Q: The target is the KH-like domain of the GTPase Der from Salmonella typhi.

Target sequence: RRVSTAMLTRIMTMAVEDHQPPLVRGRRVKLKYAHTGGYNPPIVVIHGNQVKDLPDSYKRYLMNYFRKSLEVMGTPIRIQFKEGE

Starting minibinder sequence: SEPEEYEKKIDEGFNILFGIRARLRELLKEAKAGDKKVGKEAEKLYKKGKKTRKKALKLIKKLGDKILYFAIEYTFEDVKKLKKKIKKALKKLQ

Predicted complex (target, then binder):
């Protein structure tokens, strides 16, 4: 089943509202939007500012949030982070 | 329903912009490698991106969806930056 940019971006926004990312080097990380990166395996691409500096614990939080929201239990979802451009 | 149709068309707009962004990245590499001919295609893609953004924004405004509004703007910002980088790379070939 195909997931849209709208759906993934809404899930990402809810995840941030539930648990905000930590400051990285004194600056707030911005998650801008999310879209699919592929289906075999399932990949969610998250675009933002300073996203590659997120701690692994927050990246795991996001992965688990997407798994629950998309009801893909027991299947790993990879998340890729992209800076601008 | 109309809202579902709007969301489908908005998602098509994102996919078009993602494709434009990917192609512009390729053109940037070609410009840096000395290909002077990429400018015309980059300009066509940029114009298509502007039209795609405009159409998507009209539908997003009908839905009143601030999340999608900013998502489309962020996506198009990447397109603008890539077009500028291609122009800069082509000037270095002069």
């Amino acid at each position: 089943r195909r997931v849209s940019t709208a759906m993934l971006t809404r899930i990402m926004t809810m995840a941030v509202e539930d648990h905000q990312p930590p400051l990285v080097r004194g600056r707030r990380v911005k998650l801008k939007y999310a879209h699919t990166g592929g289906y075999n395996p399932p990949i969610v691409v998250i675009h933002g500012n300073q996203v590659k500096d997120l701690p692994d614990s927050y990246k795991r939080y996001l992965m688990n949030y997407f798994r629950k929201s998309l009801e893909v239990m027991g299947t790993p979802i990879r998340i890729q982070f992209k800076e601008g451009e | 329903s109309e809202p579902e149709e709007y969301e489908k068309k908005i998602d098509e707009g994102f996919n078009i912009l993602f494709g434009i962004r990917a192609r512009l990245r390729e053109l940037l590499k070609e410009a840096k490698a000395g290909d002077k001919k990429v400018g015309k295609e980059a300009e066509k893609l940029y114009k298509k991106g502007k039209k795609t953004r405009k159409k998507a924004l009209k539908l997003i405004k009908k839905l009143g969806d601030k999340i999608l509004y900013f998502a489309i703007e962020y996506t198009f910002e990447d397109v603008k930056k890539l077009k500028k980088k291609i122009k800069k790379a082509l000037k270095k070939l002069q």

A: All structures and binding outcomes here are computed predictions, with nothing measured in an experiment.

Q: The first step is R to M at position 21, in the binder's helix 1, where arginine hydrogen-bonds to target Y33. Should I expect this to leave binding intact, or change it?

A: Change it, and much for the better, the prediction says. M21 rests against target E85, while binder Y74 and T75 gain contact with target K30 and Y33 respectively. An uncharged side chain may let this region settle more snugly, even though binder D78 loses a hydrogen bond. This variant becomes the baseline.

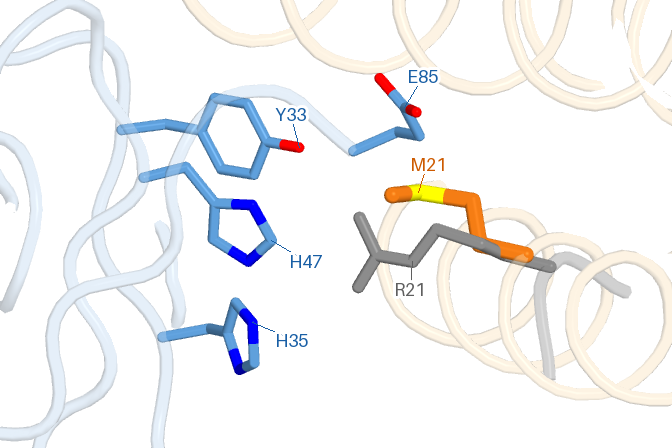
R to M at position 21, with the old side chain gray, the new one orange, and target Y33, H35, H47 and E85 blue. These views use one predicted model apiece and draw its polar contacts as dashes; some don't hold up in repeat predictions, and the text doesn't count them.

Q: Binder D11, in helix 1, touches target S4 and hydrogen-bonds to the backbone of target T5. Would one anticipate weaker predicted binding than the baseline with D to E at position 11?

A: Yes, binding is predicted to be weaker. E11 keeps both contacts and adds packing and another hydrogen bond with target T5, so its own contacts do not explain the decline. Perhaps the longer side chain fits only with strain. D11 stays.

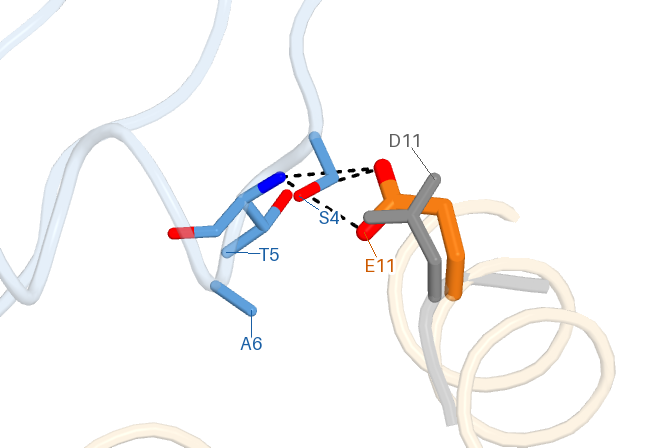
D to E at position 11, beside target S4, T5 and A6.

Q: In helix 3, binder I67 lies against target T9, R10 and T13. Is it correct to say that I to L at position 67 outperforms the baseline?

A: Incorrect; it is predicted to underperform badly, and I67 stays. No reliable bound arrangement emerges, so leucine's contacts are unknown. Since the two residues match in size and are both hydrophobic, isoleucine's branching near the backbone probably matters for the fit against this target helix.

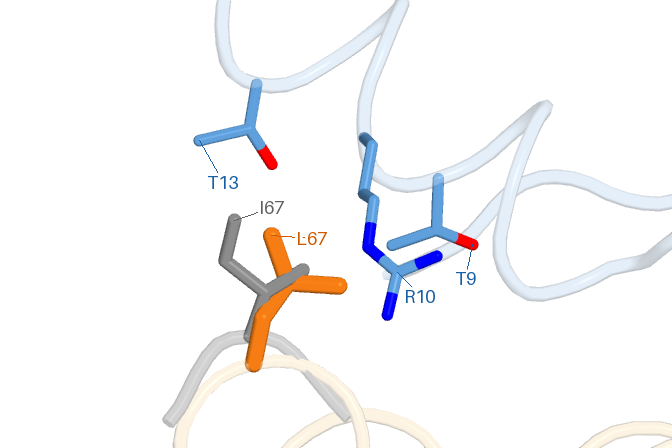
I to L at position 67, with target T9, R10 and T13.

Q: Binder K85, in helix 3, forms a salt bridge with target E85. With K to E at position 85 of the binder, is binding tightened or loosened?

A: Loosened, by the look of the prediction. The new glutamate has no lasting contact with the target, probably because it faces a like charge. Binder R25 takes up a salt bridge to target E85, apparently without making up the loss. The baseline keeps K85.

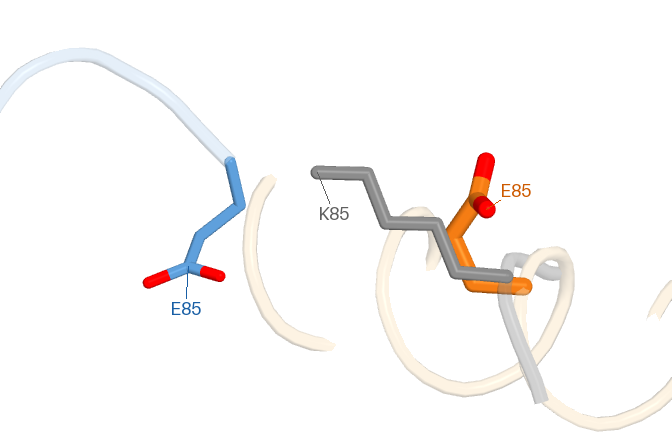
K to E at binder position 85, with the target's E85.

Q: Binder K81, also in helix 3, sits near another positive charge, target K32. Does K to S at position 81 render the binder less effective?

A: No, more effective, as modelled. S81 touches and hydrogen-bonds to target E85. Binder Y74 also gains a hydrogen bond to target K30, and binder D78 packs against target Y33. Serine likely relieves repulsion while offering a well-placed hydroxyl. S81 joins M21 in the baseline.

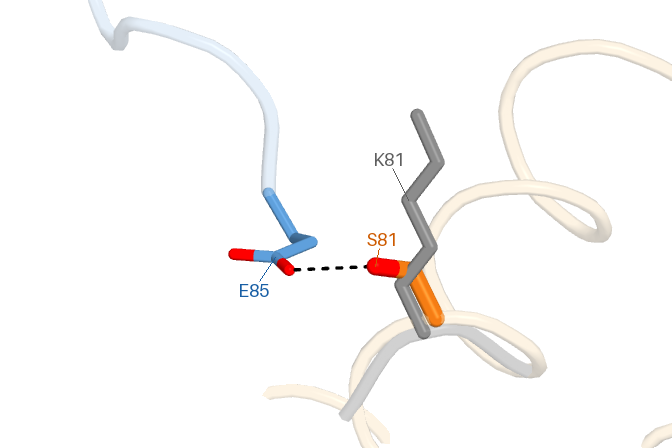
K to S at position 81, with target E85.

Q: Binder L68, in helix 3, rests on target A6. Does L to D at position 68 leave affinity intact?

A: No, predicted affinity drops sharply, and the binder cannot be placed on the target with confidence. Alanine offers only a methyl group, so an aspartate here would probably shed water without a suitable partner for its charge. L68 is retained.

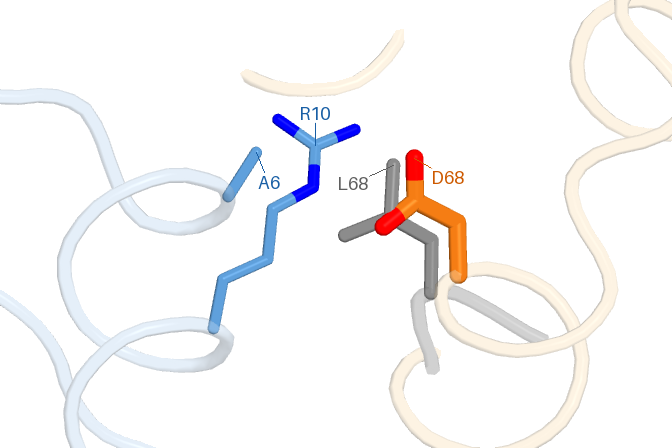
L to D at position 68, with target A6 and R10.

Q: Binder Y74, in helix 3, packs against target K30, K32 and Y33 and hydrogen-bonds to that K30. Should I expect Y to D at position 74 to leave binding intact, or change it?

A: Expect a change for the worse. D74 forms a salt bridge with target K30 and still touches the other two, but binder M21 loses contact with target E85. An exposed charge pair seems a poor trade for a broad ring lying across the target's strand. Y74 stays.

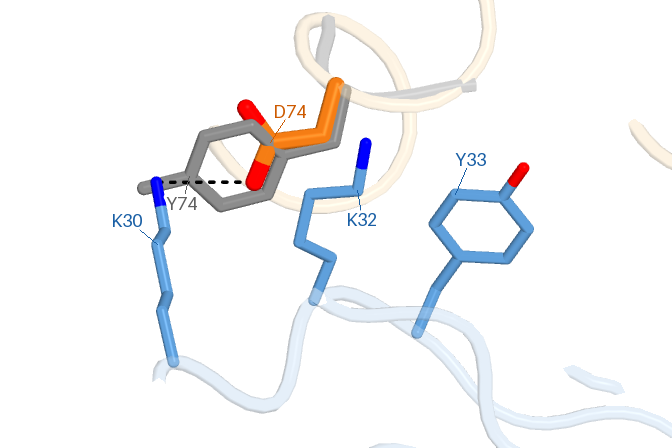
Y to D at position 74, with target K30, K32 and Y33.

Q: Binder R25, in helix 1, hydrogen-bonds to the backbone of target E85 but lies near the like-charged target K82. Would one anticipate weaker predicted binding with R to N at position 25?

A: Yes, binding is expected to be weaker. N25 makes no consistent target contact, and the losses extend to binder M21's packing on target E85 and binder Y74's hydrogen bond to target K30. Arginine's reach appears to be worth the nearby repulsion, and R25 remains.

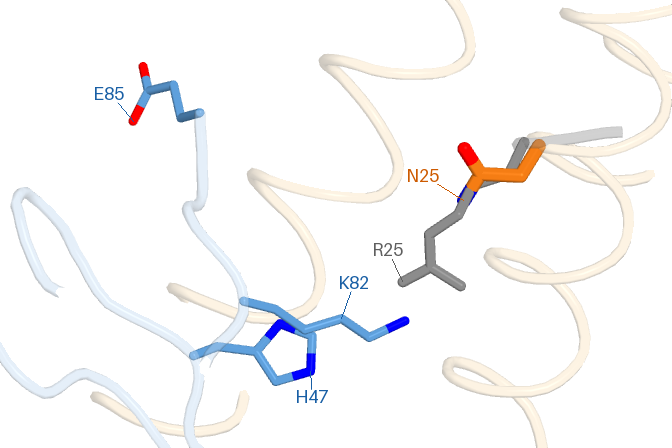
R to N at position 25, with target H47, K82 and E85.

Q: Binder D78, in helix 3, has a salt bridge to target K32, a hydrogen bond to target Y33, and packing against target Y33 and E85. Is it correct that D to R at position 78 outperforms the baseline?

A: Incorrect; its computed binding is far poorer, with no dependable complex to inspect. Arginine would bring a bulky positive group toward target K32, plausibly turning attraction into repulsion and crowding its neighbours. D78 is kept.

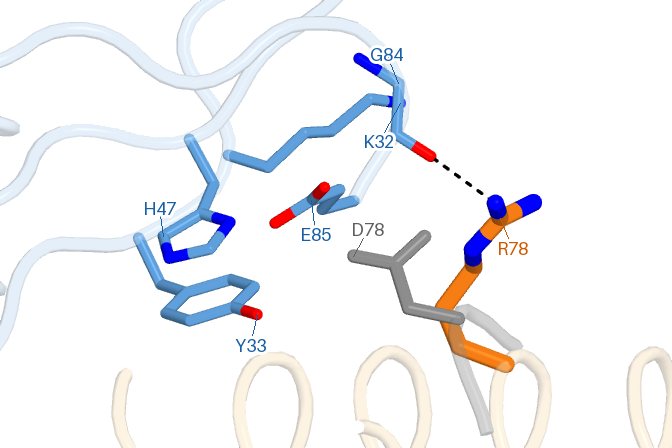
D to R at position 78, with target K32, Y33, H47, G84 and E85.

Q: Binder L82, in helix 3, touches target E85. With L to F at position 82, is binding tightened or loosened?

A: Loosened greatly, going by the prediction. F82 still touches target E85, but binder M21 and D78 lose their packing on that residue and binder S81 loses its hydrogen bond to it. The larger ring may displace the glutamate from its other partners. L82 stays.

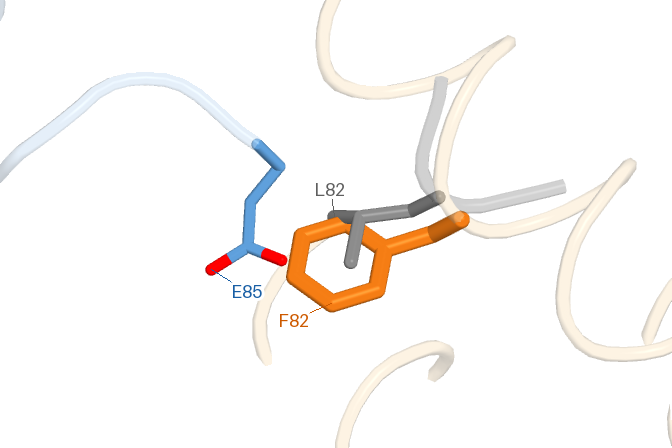
L to F at position 82, with target E85.

Q: Binder F14, in helix 1, sits against target T5. Does F to R at position 14 make the binder less effective?

A: Yes, far less effective in the prediction, which leaves its placement on the target uncertain. A flexible, charged side chain probably cannot replace a flat nonpolar surface against the threonine. The baseline is unchanged.

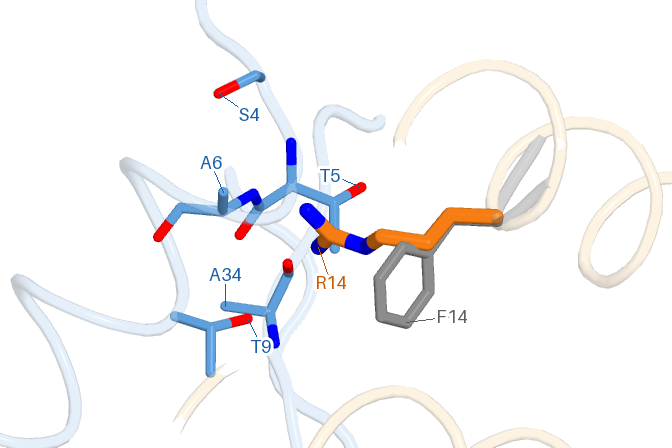
F to R at position 14, with target S4, T5, A6, T9 and A34.

Q: Binder D65, in a loop, makes a salt bridge with target R10. Does D to L at position 65 leave affinity intact?

A: No, computed affinity falls steeply. L65 only grazes target R10, and binder I67 loses contact with target T9. Binder L68 gains contact with both, yet that packing seems unable to replace the charge pair. D65 remains.

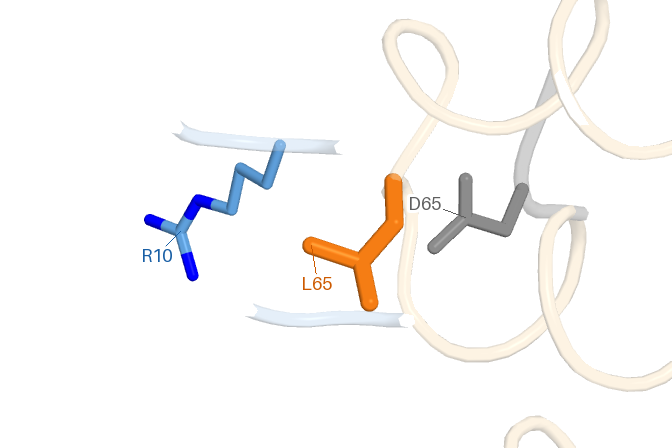
D to L at position 65, with target R10.

Q: Should I expect D to Y at position 65, replacing that same partner of target R10, to leave binding intact, or change it?

A: Expect a large change for the worse. Y65 also just brushes target R10, and binder I67 again parts from target T9. Neither an aliphatic nor an aromatic residue stands in for aspartate, which points to its charge, and perhaps its small size. D65 stays.

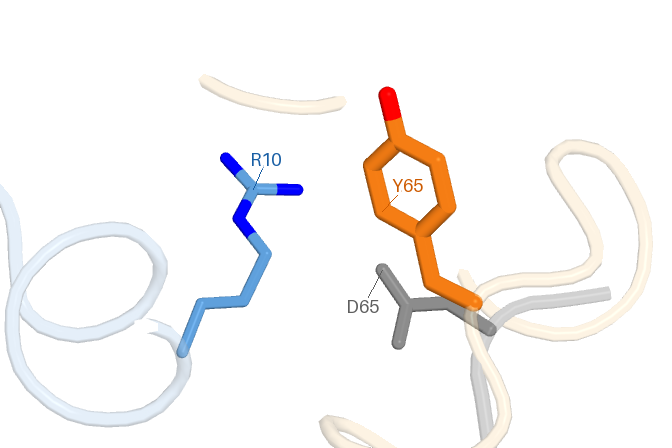
D to Y at position 65, with target R10.

Q: Binder D11 still touches target S4 and hydrogen-bonds to the backbone of target T5. Would one anticipate weaker predicted binding with D to N at position 11?

A: No; binding is predicted to be better. N11 keeps the contact with target S4 and hydrogen-bonds to the backbone of target A6 instead, and binder E7 now touches that alanine too. Taken with the glutamate result, this suggests that the start of the target helix suits a short, neutral polar group. N11 enters the baseline.

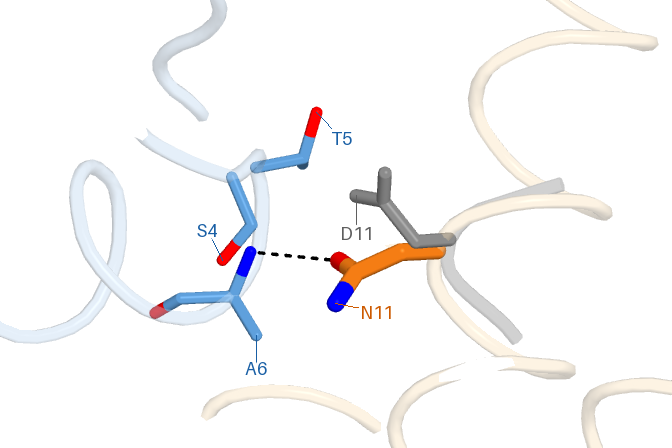
D to N at position 11, with target S4, T5 and A6.

Q: Is it correct to say that F to I at position 14, replacing the binder ring that meets target T5, outperforms this baseline?

A: Incorrect; it is predicted to fall far short, and no trustworthy binding position emerges. Hydrophobic character alone appears insufficient, perhaps because a branched side chain lacks the ring's reach and flat face. F14 is retained.

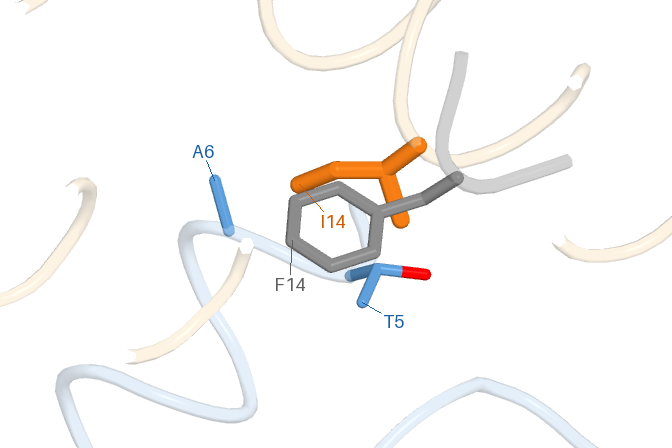
F to I at position 14, with target T5 and A6.

Q: With F to A at position 14, at the same contact with target T5, is binding tightened or loosened?

A: Loosened severely, as modelled, and the complex is again too uncertain to read. Alanine probably leaves a gap where the ring was. F14 stays.

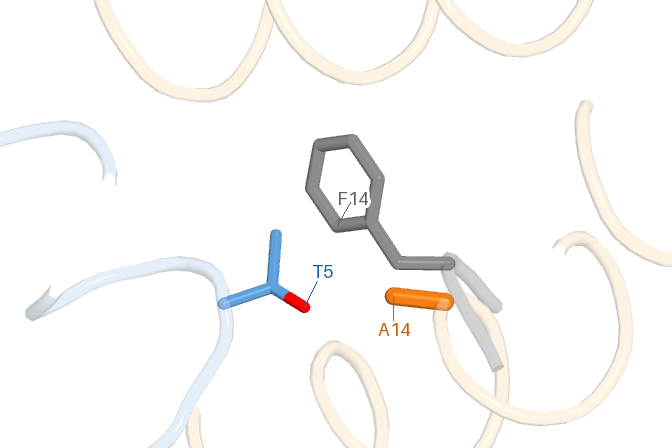
F to A at position 14, with target T5.

Q: Binder I67 still lies against target T9, R10 and T13. Does I to N at position 67 render the binder less effective?

A: Yes, it is expected to be much less effective. Of those target residues, N67 touches only T13. Alongside the leucine result, this suggests that the patch needs isoleucine's particular nonpolar shape. I67 is kept.

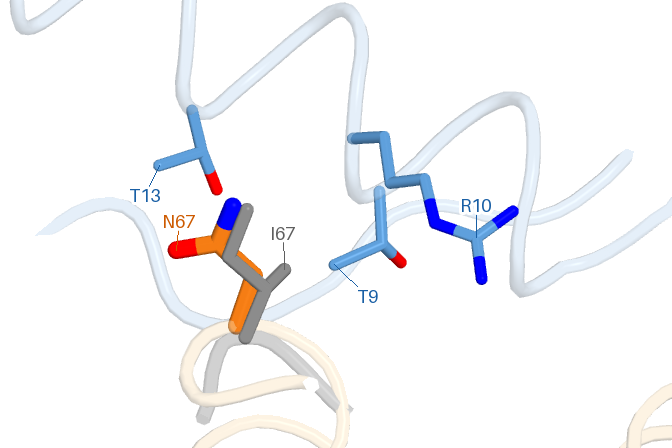
I to N at position 67, with target T9, R10 and T13.

Q: Does L to Y at position 82, where the binder's leucine meets target E85, leave affinity intact?

A: No, predicted affinity drops a long way. Y82 holds no stable target contact, and binder M21, R25 and D78 all lose interactions with target E85. As with phenylalanine, the ring is probably too bulky here. L82 remains.

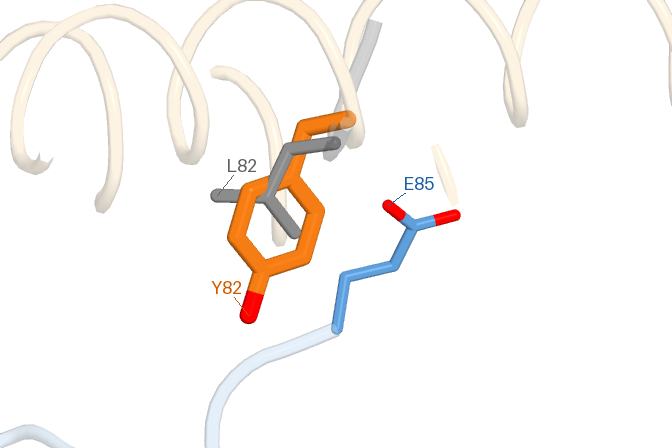
L to Y at position 82, with target E85.

Q: Which design ranks best overall?

A: The one with three substitutions: R to M at position 21, K to S at position 81 and D to N at position 11. It is predicted to bind far better than the start, with a confidently modelled interface.

Its sequence: SEPEEYEKKINEGFNILFGIMARLRELLKEAKAGDKKVGKEAEKLYKKGKKTRKKALKLIKKLGDKILYFAIEYTFEDVKSLKKKIKKALKKLQ

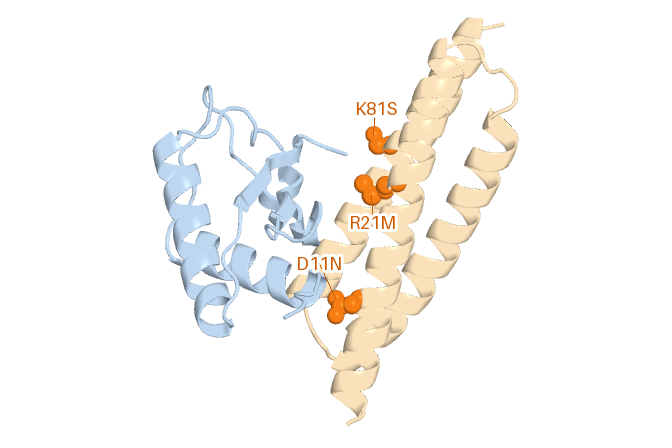
The whole final complex, with the target pale blue, the binder pale orange, and side chains that differ from the start as orange spheres.

Q: What does this target want from a binder?

A: Along the target helix from T5 to T13, the predictions favor closely fitting nonpolar side chains: binder F14, I67 and L68. Beside them, they favor a short neutral amide at binder position 11 and an aspartate at 65 to pair with target R10.

Against the target's K30, K32 and Y33, they favor the binder's aromatic Y74 and acidic D78. Around target E85, they favor uncharged methionine at binder position 21, small polar serine at 81, leucine at 82, and long positive side chains at 25 and 85. Binder E7, F18 and T75 also make contact, but no substitution tests them.

The largest predicted penalties come from removing the ring at binder position 14, losing the acid at 65, reshaping 67, putting an acid at 68, reversing the charge at 78, or adding a ring at 82.